# Shaping a minibinder for a response regulator

A tyrosine on a target helix, neighboured in sequence by acidic residues, is the landmark of this binding site. The target is a response regulator receiver and ANTAR domain protein from Alphaproteobacteria, possibly just one domain of it, and the binder is a helical miniprotein of 65 residues. All structures here are predicted, and every change in binding is a computer model's estimate rather than a measurement.

Target sequence: MVGKRRVLVIEDEYLTAMDLTETLEELGFDVCGIARTEDEAVEVAALEHPDLITADVRLLDGDGITAVRRITAASPVPVVYISSSDADLNERAPQAIRVGKPFNAAMISQAIETALRAAPRANR

Starting binder: MKYKTVKEMADALEKVANGELELSSKEVAELGKRLFNSGGAMILKFKKILKAAYKALMEELAKQQ

Folding the sequences together gives this model.
């Protein structure tokens, strides 16, 4: 039986984090970590070794773009950004795969498929 | 400030999800937020309770439309 892909969720708002977790689990993913800050995200990624990251662009303490860059510098991982504002991504990560708020399962699924298609071919 | 510790907040939210405790939607949202913000590695330990509280909150808010 093929195991579920494990997702790290970087989000510091309770309701958004739960909405995203529920959506991901309905799509068949395992949310293996939830991080609210850049430092938490790096620590959890190193411990849990996620297959995929979903990251809110803005955090109360830091930002998701910086968090992702720190994580992926150590280990490449497919990323989907969750954003209510395109400006930061357009400037700092213009090629980023992104999903706007509000989101639904179809939007999340599409973005993840795009991110996974760009991943290394280890899983063919 | 009735529920102050992580354990008290988690226990209260679990009772709400089970129908054993009745709290307003504002109280549920605040407890969920406080438990979520209580720190660090403990968030994943309480994922099931936080999800259940979230679902209860969303169902109640949907009735208000």
């Amino acid at each position: 039986m093929v195991g579920k892909r494990r997702v790290l969720v970087i989000e510091d708002e309770y309701l958004t984090a739960m909405d995203l977790t529920e959506t991901l689990e309905e799509l068949g993913f395992d949310v293996c970590g939830i991080a609210r800050t850049e430092d938490e995200a790096v620590e959890v990624a190193a411990l849990e070794h996620p297959d995929l990251i979903t990251a809110d662009v803005r955090l109360l303490d830091g930002d998701g773009i910086t968090a992702v860059r720190r994580i992926t510098a150590a280990s490449p991982v497919p990323v989907v950004y969750i954003s209510s504002s395109d400006a930061d991504l357009n400037e700092r990560a213009p090629q980023a795969i992104r999903v706007g708020k509000p989101f639904n399962a179809a939007m999340i699924s599409q973005a993840i498929e795009t991110a996974l298609r760009a991943a290394p071919r280890a899983n063919r | 400030m009735k529920y102050k510790t992580v354990k008290e907040m988690a226990d209260a939210l679990e009772k709400v999800a089970n129908g054993e405790l009745e709290l307003s939607s504002k109280e549920v949202a605040e407890l969920g937020k406080r438990l979520f913000n209580s720190g660090g590695a403990m968030i994943l330990k309480f994922k099931k309770i936080l999800k259940a509280a979230y679902k209860a909150l969303m169902e109640e808010l949907a009735k208000q439309q």

Mutations are always in the binder. Each variant is built on and compared with the current lead, the best design so far, which is initially the starting binder.

## Variant 1

Problem: What happens when Phe36 in helix 2 goes to Gly and Tyr54 in helix 4 to Phe?

Solution: The variant ranks far lower, with no reliable placement on the target. Phe36 lay against target Asp12, Glu13, Tyr14, Ala17, Ile34 and Arg36, while Tyr54 covered target Leu15, Met18 and Asp19. Losing a whole ring probably costs more than losing a hydroxyl, but the effects are not separated.

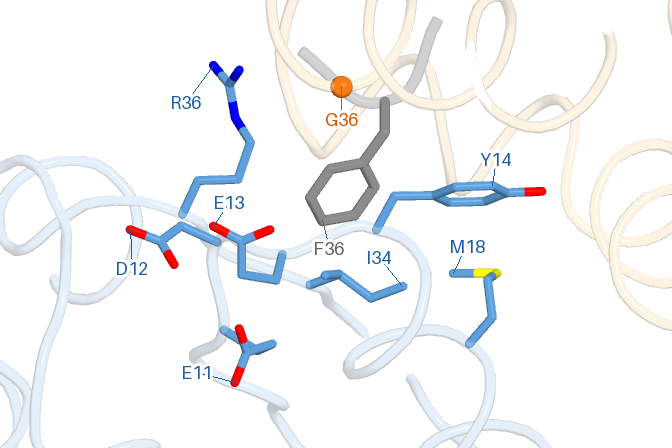
Phe36 to Gly, laid onto the earlier pose near target Tyr14, Ile34 and Arg36, with the old side chain gray, the new orange and target residues blue. Each close-up shows one of several predicted models, with close polar atoms joined by dashes; only those that persist from model to model count as bonds in the text.

## Variant 2

Problem: How does the binder fare with Lys33 to Tyr in helix 2 and Ile43 to Ala in helix 3?

Solution: It is far inferior by the score, and its position becomes uncertain. Lys33 only grazed target Tyr14, whereas Ile43 rested against target Ile34 and Arg36. Alanine may leave a gap, or the added ring may crowd the interface.

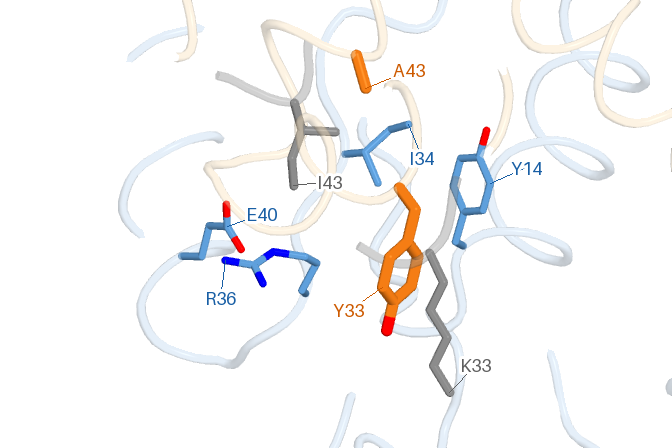
Lys33 to Tyr and Ile43 to Ala, with target Tyr14, Ile34 and Arg36.

## Variant 3

Problem: What follows from Phe36 to Glu together with Lys47 to Leu in helix 4?

Solution: The predicted effect is strongly negative, and no dependable complex emerges. Glutamate would put negative charge beside target Asp12 and Glu13. Leucine cannot reproduce the salt bridge from Lys47 to target Glu25 or its hydrogen bond to the target Val31 backbone. Either could be responsible.

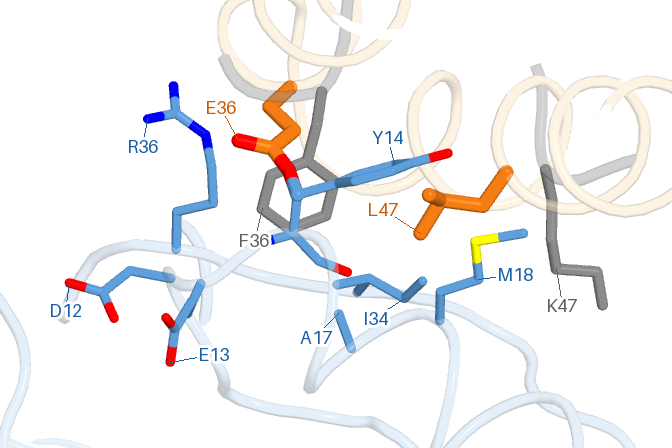
Phe36 to Glu and Lys47 to Leu, with target Asp12, Glu13, Tyr14 and Arg36.

## Variant 4

Problem: What does Met58 to Lys do in helix 4?

Solution: It is predicted to stabilize the complex and becomes the current lead. Met58 had no lasting contact, while lysine brushes target Glu22, so positive charge plausibly suits this acidic surface. Binder Tyr54 gains a hydrogen bond to target Asp19, although binder Lys47 loses its bond to target Val31.

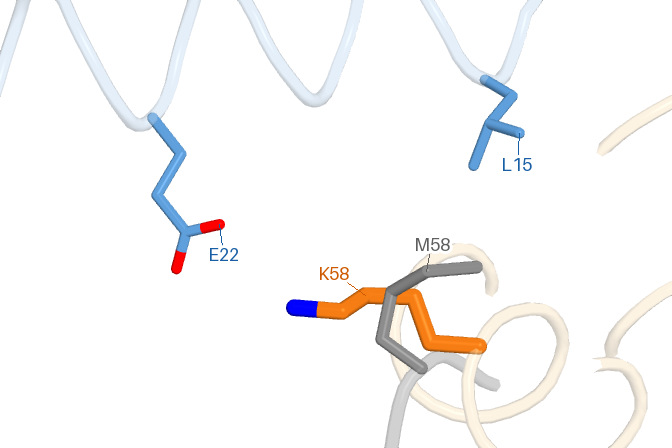
Met58 to Lys, with target Leu15 and Glu22.

## Variant 5

Problem: How does Leu61 to Phe, near the end of helix 4, compare?

Solution: It ranks lower. Leucine lightly touched target Leu15, but phenylalanine finds no stable partner, and binder Lys33 and Tyr54 lose packing against target Tyr14. The rigid ring seems to fit this edge less well.

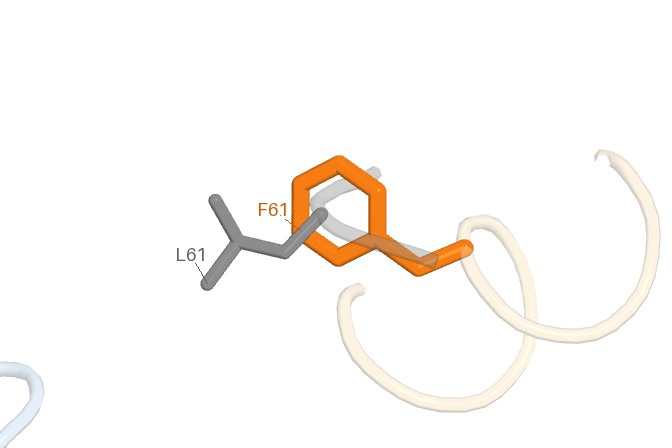
Leu61 to Phe, with the old binder laid onto the new pose and no target residue close enough to draw.

## Variant 6

Problem: What is the effect of Ala41 to Phe in helix 3 with Tyr54 to Asn?

Solution: The modelled interaction gets much weaker. Phe41 settles against target Glu43 and Val44, which alanine hardly reached. Asn54 keeps the hydrogen bond to target Asp19 but no longer packs against Asp19 or Glu22. The ring's breadth may matter, though Phe41 could also contribute.

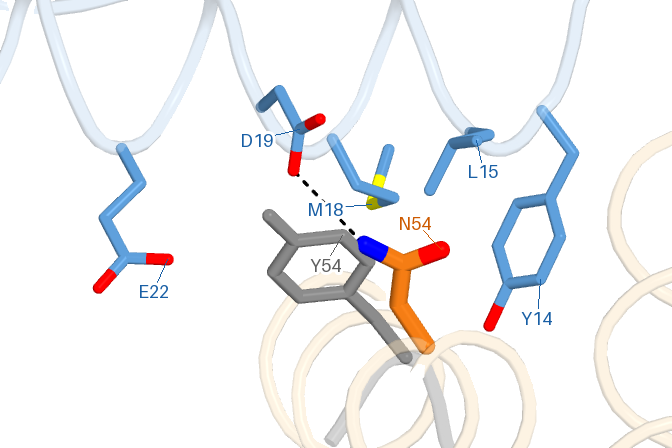
Tyr54 to Asn, with target Met18, Asp19 and Glu22.

## Variant 7

Problem: What comes of Leu50 to Ile in helix 4?

Solution: The variant ranks far lower and cannot be docked with confidence. Leu50 lay against target Tyr14 and shared a backbone hydrogen bond with it. Isoleucine is the same size but branches next to the backbone, which may strain the helix or spoil the fit.

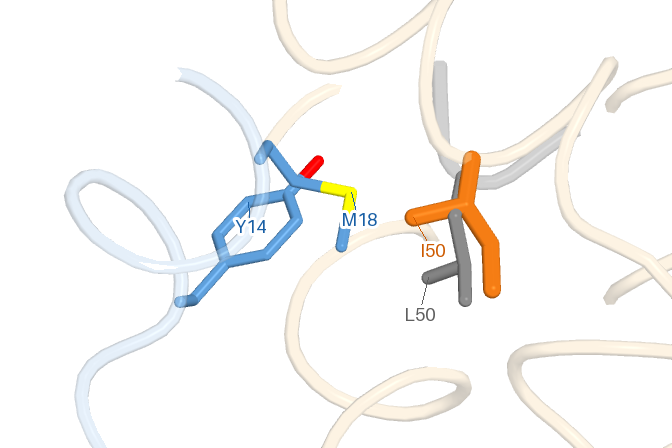
Leu50 to Ile, with target Tyr14 and Met18.

## Variant 8

Problem: What happens with Ile43 to Leu and, in helix 4, Leu57 to Ile?

Solution: The pair is predicted to destabilize the complex. Leu43 keeps target Ile34 and adds Arg36, but Ile57 only skims target Tyr14 and Leu15, where leucine sat firmly. Binder Phe36 also loses a backbone hydrogen bond with target Arg36. Looser packing at 57 is a plausible, unisolated cause.

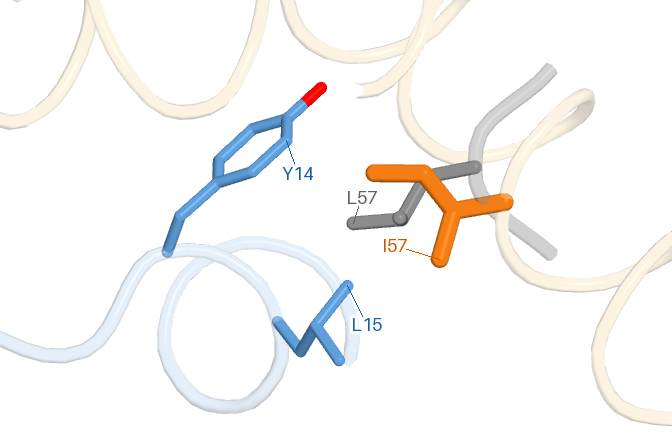
Leu57 to Ile, with target Tyr14 and Leu15.

## Variant 9

Problem: How does helix 2 respond to Lys33 to Met and Phe36 to Gln?

Solution: The result is far inferior by the score, with no trustworthy binding geometry. Both original residues contacted target Tyr14. Glutamine is a polar, flexible substitute for the widely engaged ring, making it the likelier cause, though methionine is not tested alone.

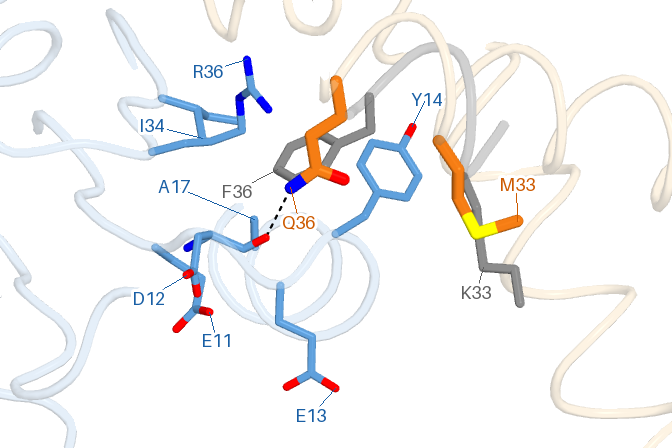
Phe36 to Gln and Lys33 to Met, with target Tyr14, Ala17, Ile34 and Arg36.

## Variant 10

Problem: What does Leu50 to Val do?

Solution: Its predicted effect is strongly negative, and the binder's placement is unresolved. Valine has less reach toward target Tyr14 and shares isoleucine's early branch, supporting the inference that this shape suits position 50 poorly.

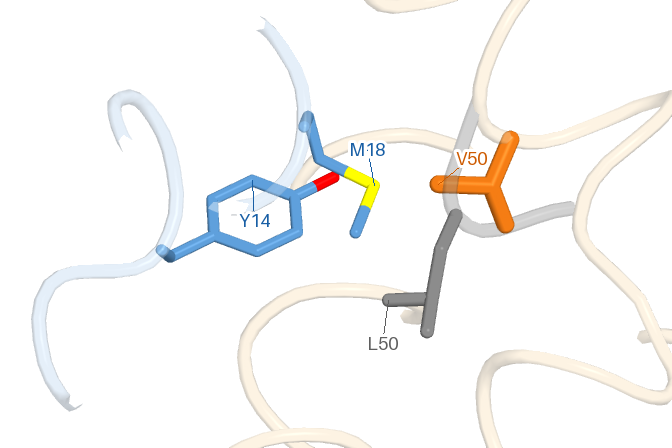
Leu50 to Val, with target Tyr14 and Met18.

## Variant 11

Problem: How do Leu50 to Met and Leu61 to Met perform together?

Solution: The modelled interaction gets much weaker. Yet unbranched Met50 preserves leucine's contacts with target Tyr14, and Met61 sits more firmly on target Leu15. Binder Tyr54 loses packing against Tyr14, but the contacts do not explain so large a drop.

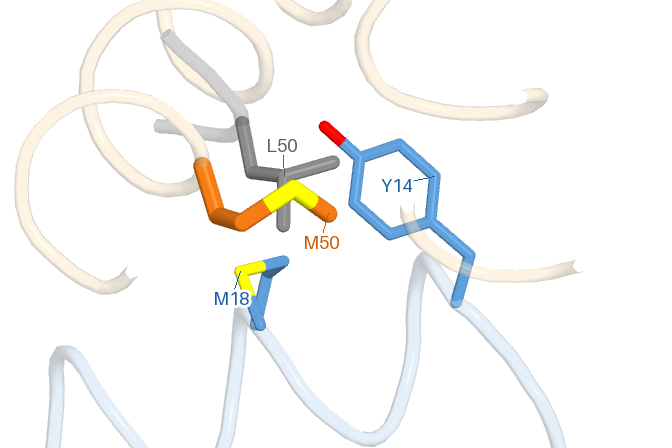
Leu50 to Met, with target Tyr14 and Met18.

## Variant 12

Problem: What results from Phe36 to Leu with Lys47 to Glu?

Solution: This variant ranks far lower and yields no credible docking. Leucine stays hydrophobic but lacks the flat face that met target Tyr14 and its neighbours. Glu47 would turn a salt bridge with target Glu25 into repulsion. Both may hurt.

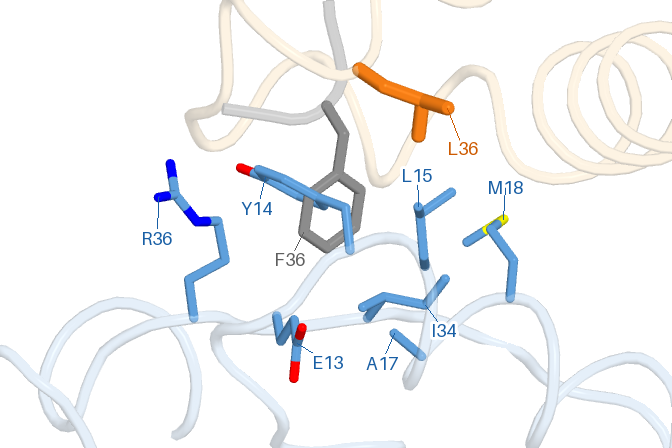
Phe36 to Leu, with target Tyr14, Ala17, Ile34 and Arg36.

## Variant 13

Problem: What is the consequence of Ala53 to Gln in helix 4?

Solution: It is predicted to destabilize the complex greatly, leaving the arrangement in doubt. Alanine just reached target Tyr14. A light contact need not mean spare room, and glutamine may be too large here.

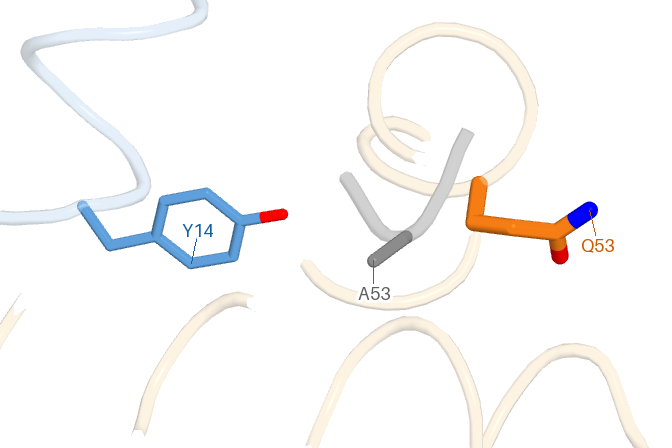
Ala53 to Gln, laid onto the earlier pose beside target Tyr14.

## Variant 14

Problem: How does Ala41 to Leu combine with Tyr54 to Glu?

Solution: The combination is inferior by the score. Leu41 makes fuller contact with target Glu40 and Glu43. Glu54 still lies against target Met18, but loses the hydrogen bond to Asp19 and brings like charge near Asp19 and Glu22, a probable penalty.

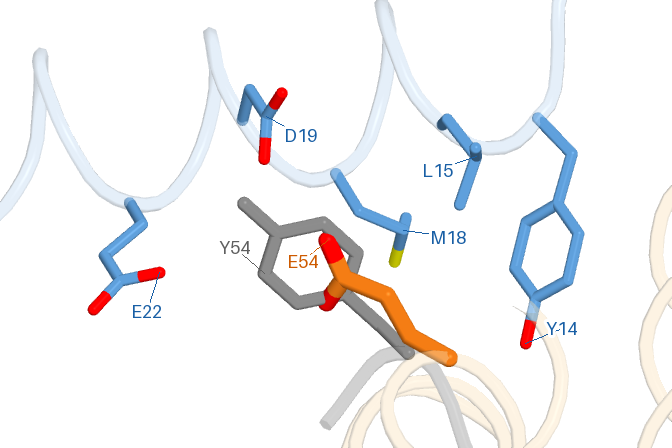
Tyr54 to Glu, with target Met18, Asp19 and Glu22.

## Variant 15

Problem: What follows from Lys33 to Gln with Leu50 to Arg?

Solution: The modelled interaction gets stronger, and both mutations enter the current lead. Gln33 keeps contact with target Tyr14. Arg50 leaves that tyrosine, lies along target Met18 and Thr21, and forms salt bridges with Glu22 and Glu25. The binder shifts, bringing its Met42 onto target Gly33 and Val44 while its Phe36 leaves target Ile34. Arginine's long stem and positive tip plausibly drive the gain, though it is not tested alone.

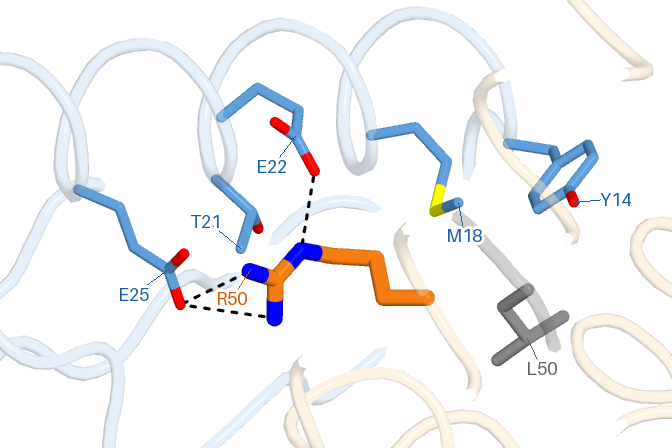
Leu50 to Arg, with target Met18, Thr21, Glu22 and Glu25.

## Variant 16

Problem: What happens with Gly32 to Ser in helix 2 and Leu57 to Val?

Solution: The predicted effect is negative. Ser32 adds a hydrogen bond to target Tyr14, but Val57 keeps only Tyr14, giving up target Leu15 and Met18. Binder Lys58 also loses a salt bridge it now makes with target Asp19. These losses may outweigh the new bond.

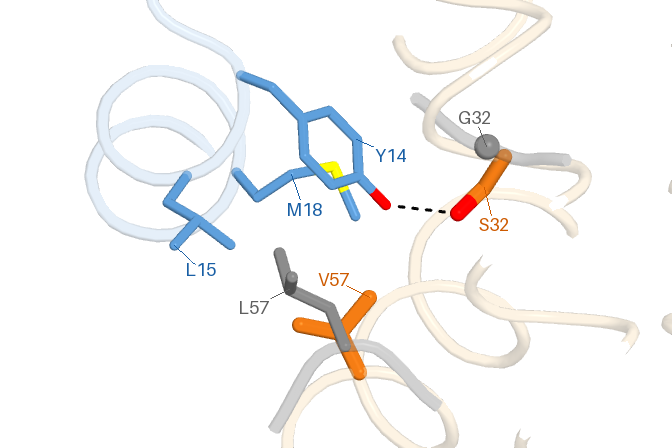
Leu57 to Val and Gly32 to Ser, with target Tyr14, Leu15 and Met18.

## Variant 17

Problem: How do Asp11 to Glu in helix 1 and Asn37 to Asp in helix 2 affect the design?

Solution: It ranks higher and becomes the current lead, with both mutations kept. Position 11 stays out of lasting contact, and position 37 only grazes target Arg36 before and after. Attraction between aspartate and that arginine is conceivable, but the contacts show no clear cause.

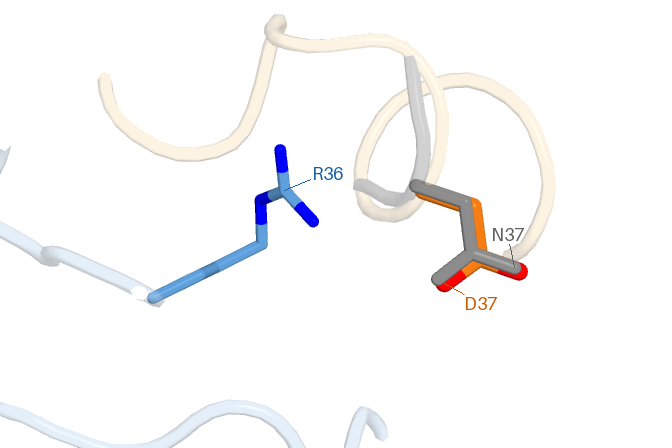
Asn37 to Asp, with target Arg36.

## Variant 18

Problem: What does Tyr54 to Asn do on its own?

Solution: The variant is far inferior by the score. Tyrosine covered target Met18, Asp19 and Glu22 and hydrogen-bonded to Asp19, whereas asparagine offers only a hydrogen bond to Glu22. Binder Leu44 also slips off target Tyr14 and Met18. This single mutation suggests that a small polar group cannot replace the ring.

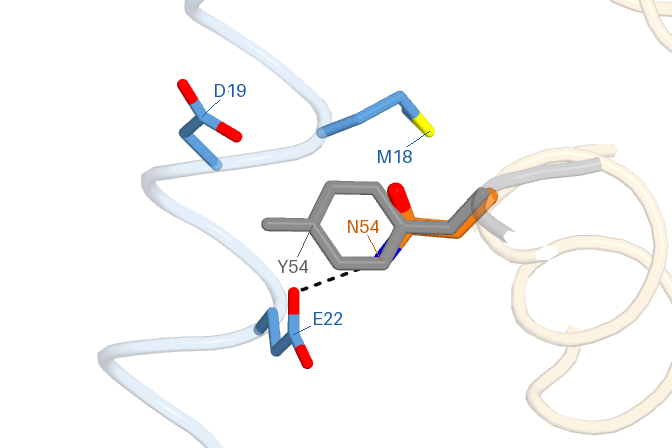
Tyr54 to Asn, with target Met18, Asp19 and Glu22.

## Variant 19

Problem: What comes of Met42 to Asn in helix 3 with Ala53 to Pro?

Solution: The pair is predicted to destabilize the complex severely. Asn42 abandons methionine's contacts with target Gly33, Ile34 and Val44. Pro53 still grazes target Tyr14 but may distort helix 4, where binder Lys51 and Lys58 lose salt bridges to target Glu22 and Asp19, respectively. The two effects cannot be separated.

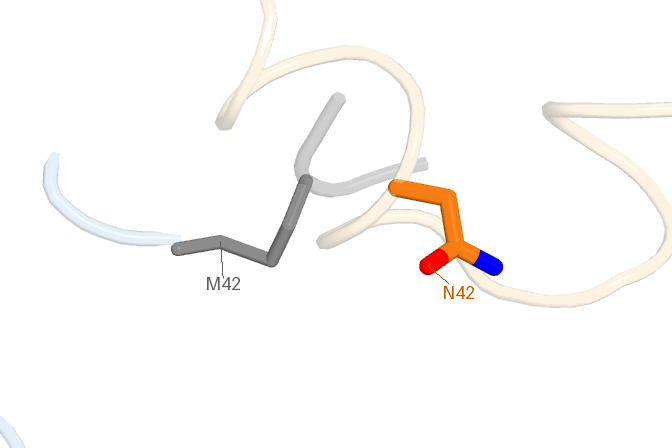
Met42 to Asn, with the old binder laid onto the new pose and no target residue close enough to draw.

## The resulting design

Variant 17 is the overall best, ranking far higher than the start, with a confidently predicted interface. It carries Asp11 to Glu, Lys33 to Gln, Asn37 to Asp, Leu50 to Arg and Met58 to Lys.

Final binder: MKYKTVKEMAEALEKVANGELELSSKEVAELGQRLFDSGGAMILKFKKIRKAAYKALKEELAKQQ

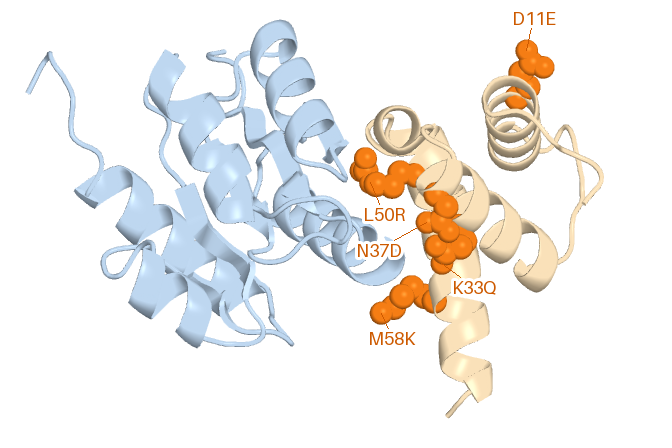
The whole final complex, with the target pale blue, the binder pale orange and side chains that differ from the start as orange spheres.

## What this target wants

The predictions favor hydrophobic cover around target Tyr14, Leu15 and Met18, supplied by binder Phe36, Leu44, Leu57 and Leu61, with Met42 reaching target Ile34 and Val44. Every variant lacking Phe36 ranks far lower, although each also carries a second mutation. Tyrosine is favored at binder position 54, where it both packs and hydrogen-bonds to target Asp19.

They also favor long, positive side chains along helix 4, facing the target's acidic stripe. Binder Lys47 pairs with Glu25, Arg50 with Glu22 and Glu25, Lys51 with Glu22, and Lys58 with Asp19. Binder Lys45 in helix 3 adds a salt bridge to target Glu48.

The predictions argue most directly against isoleucine or valine at binder position 50, glutamine in place of the small Ala53, asparagine at 54 and phenylalanine at 61. Paired mutations also caution against acidic residues at 36, 47 or 54, isoleucine or valine at 57, a short polar residue at 42 and proline within helix 4.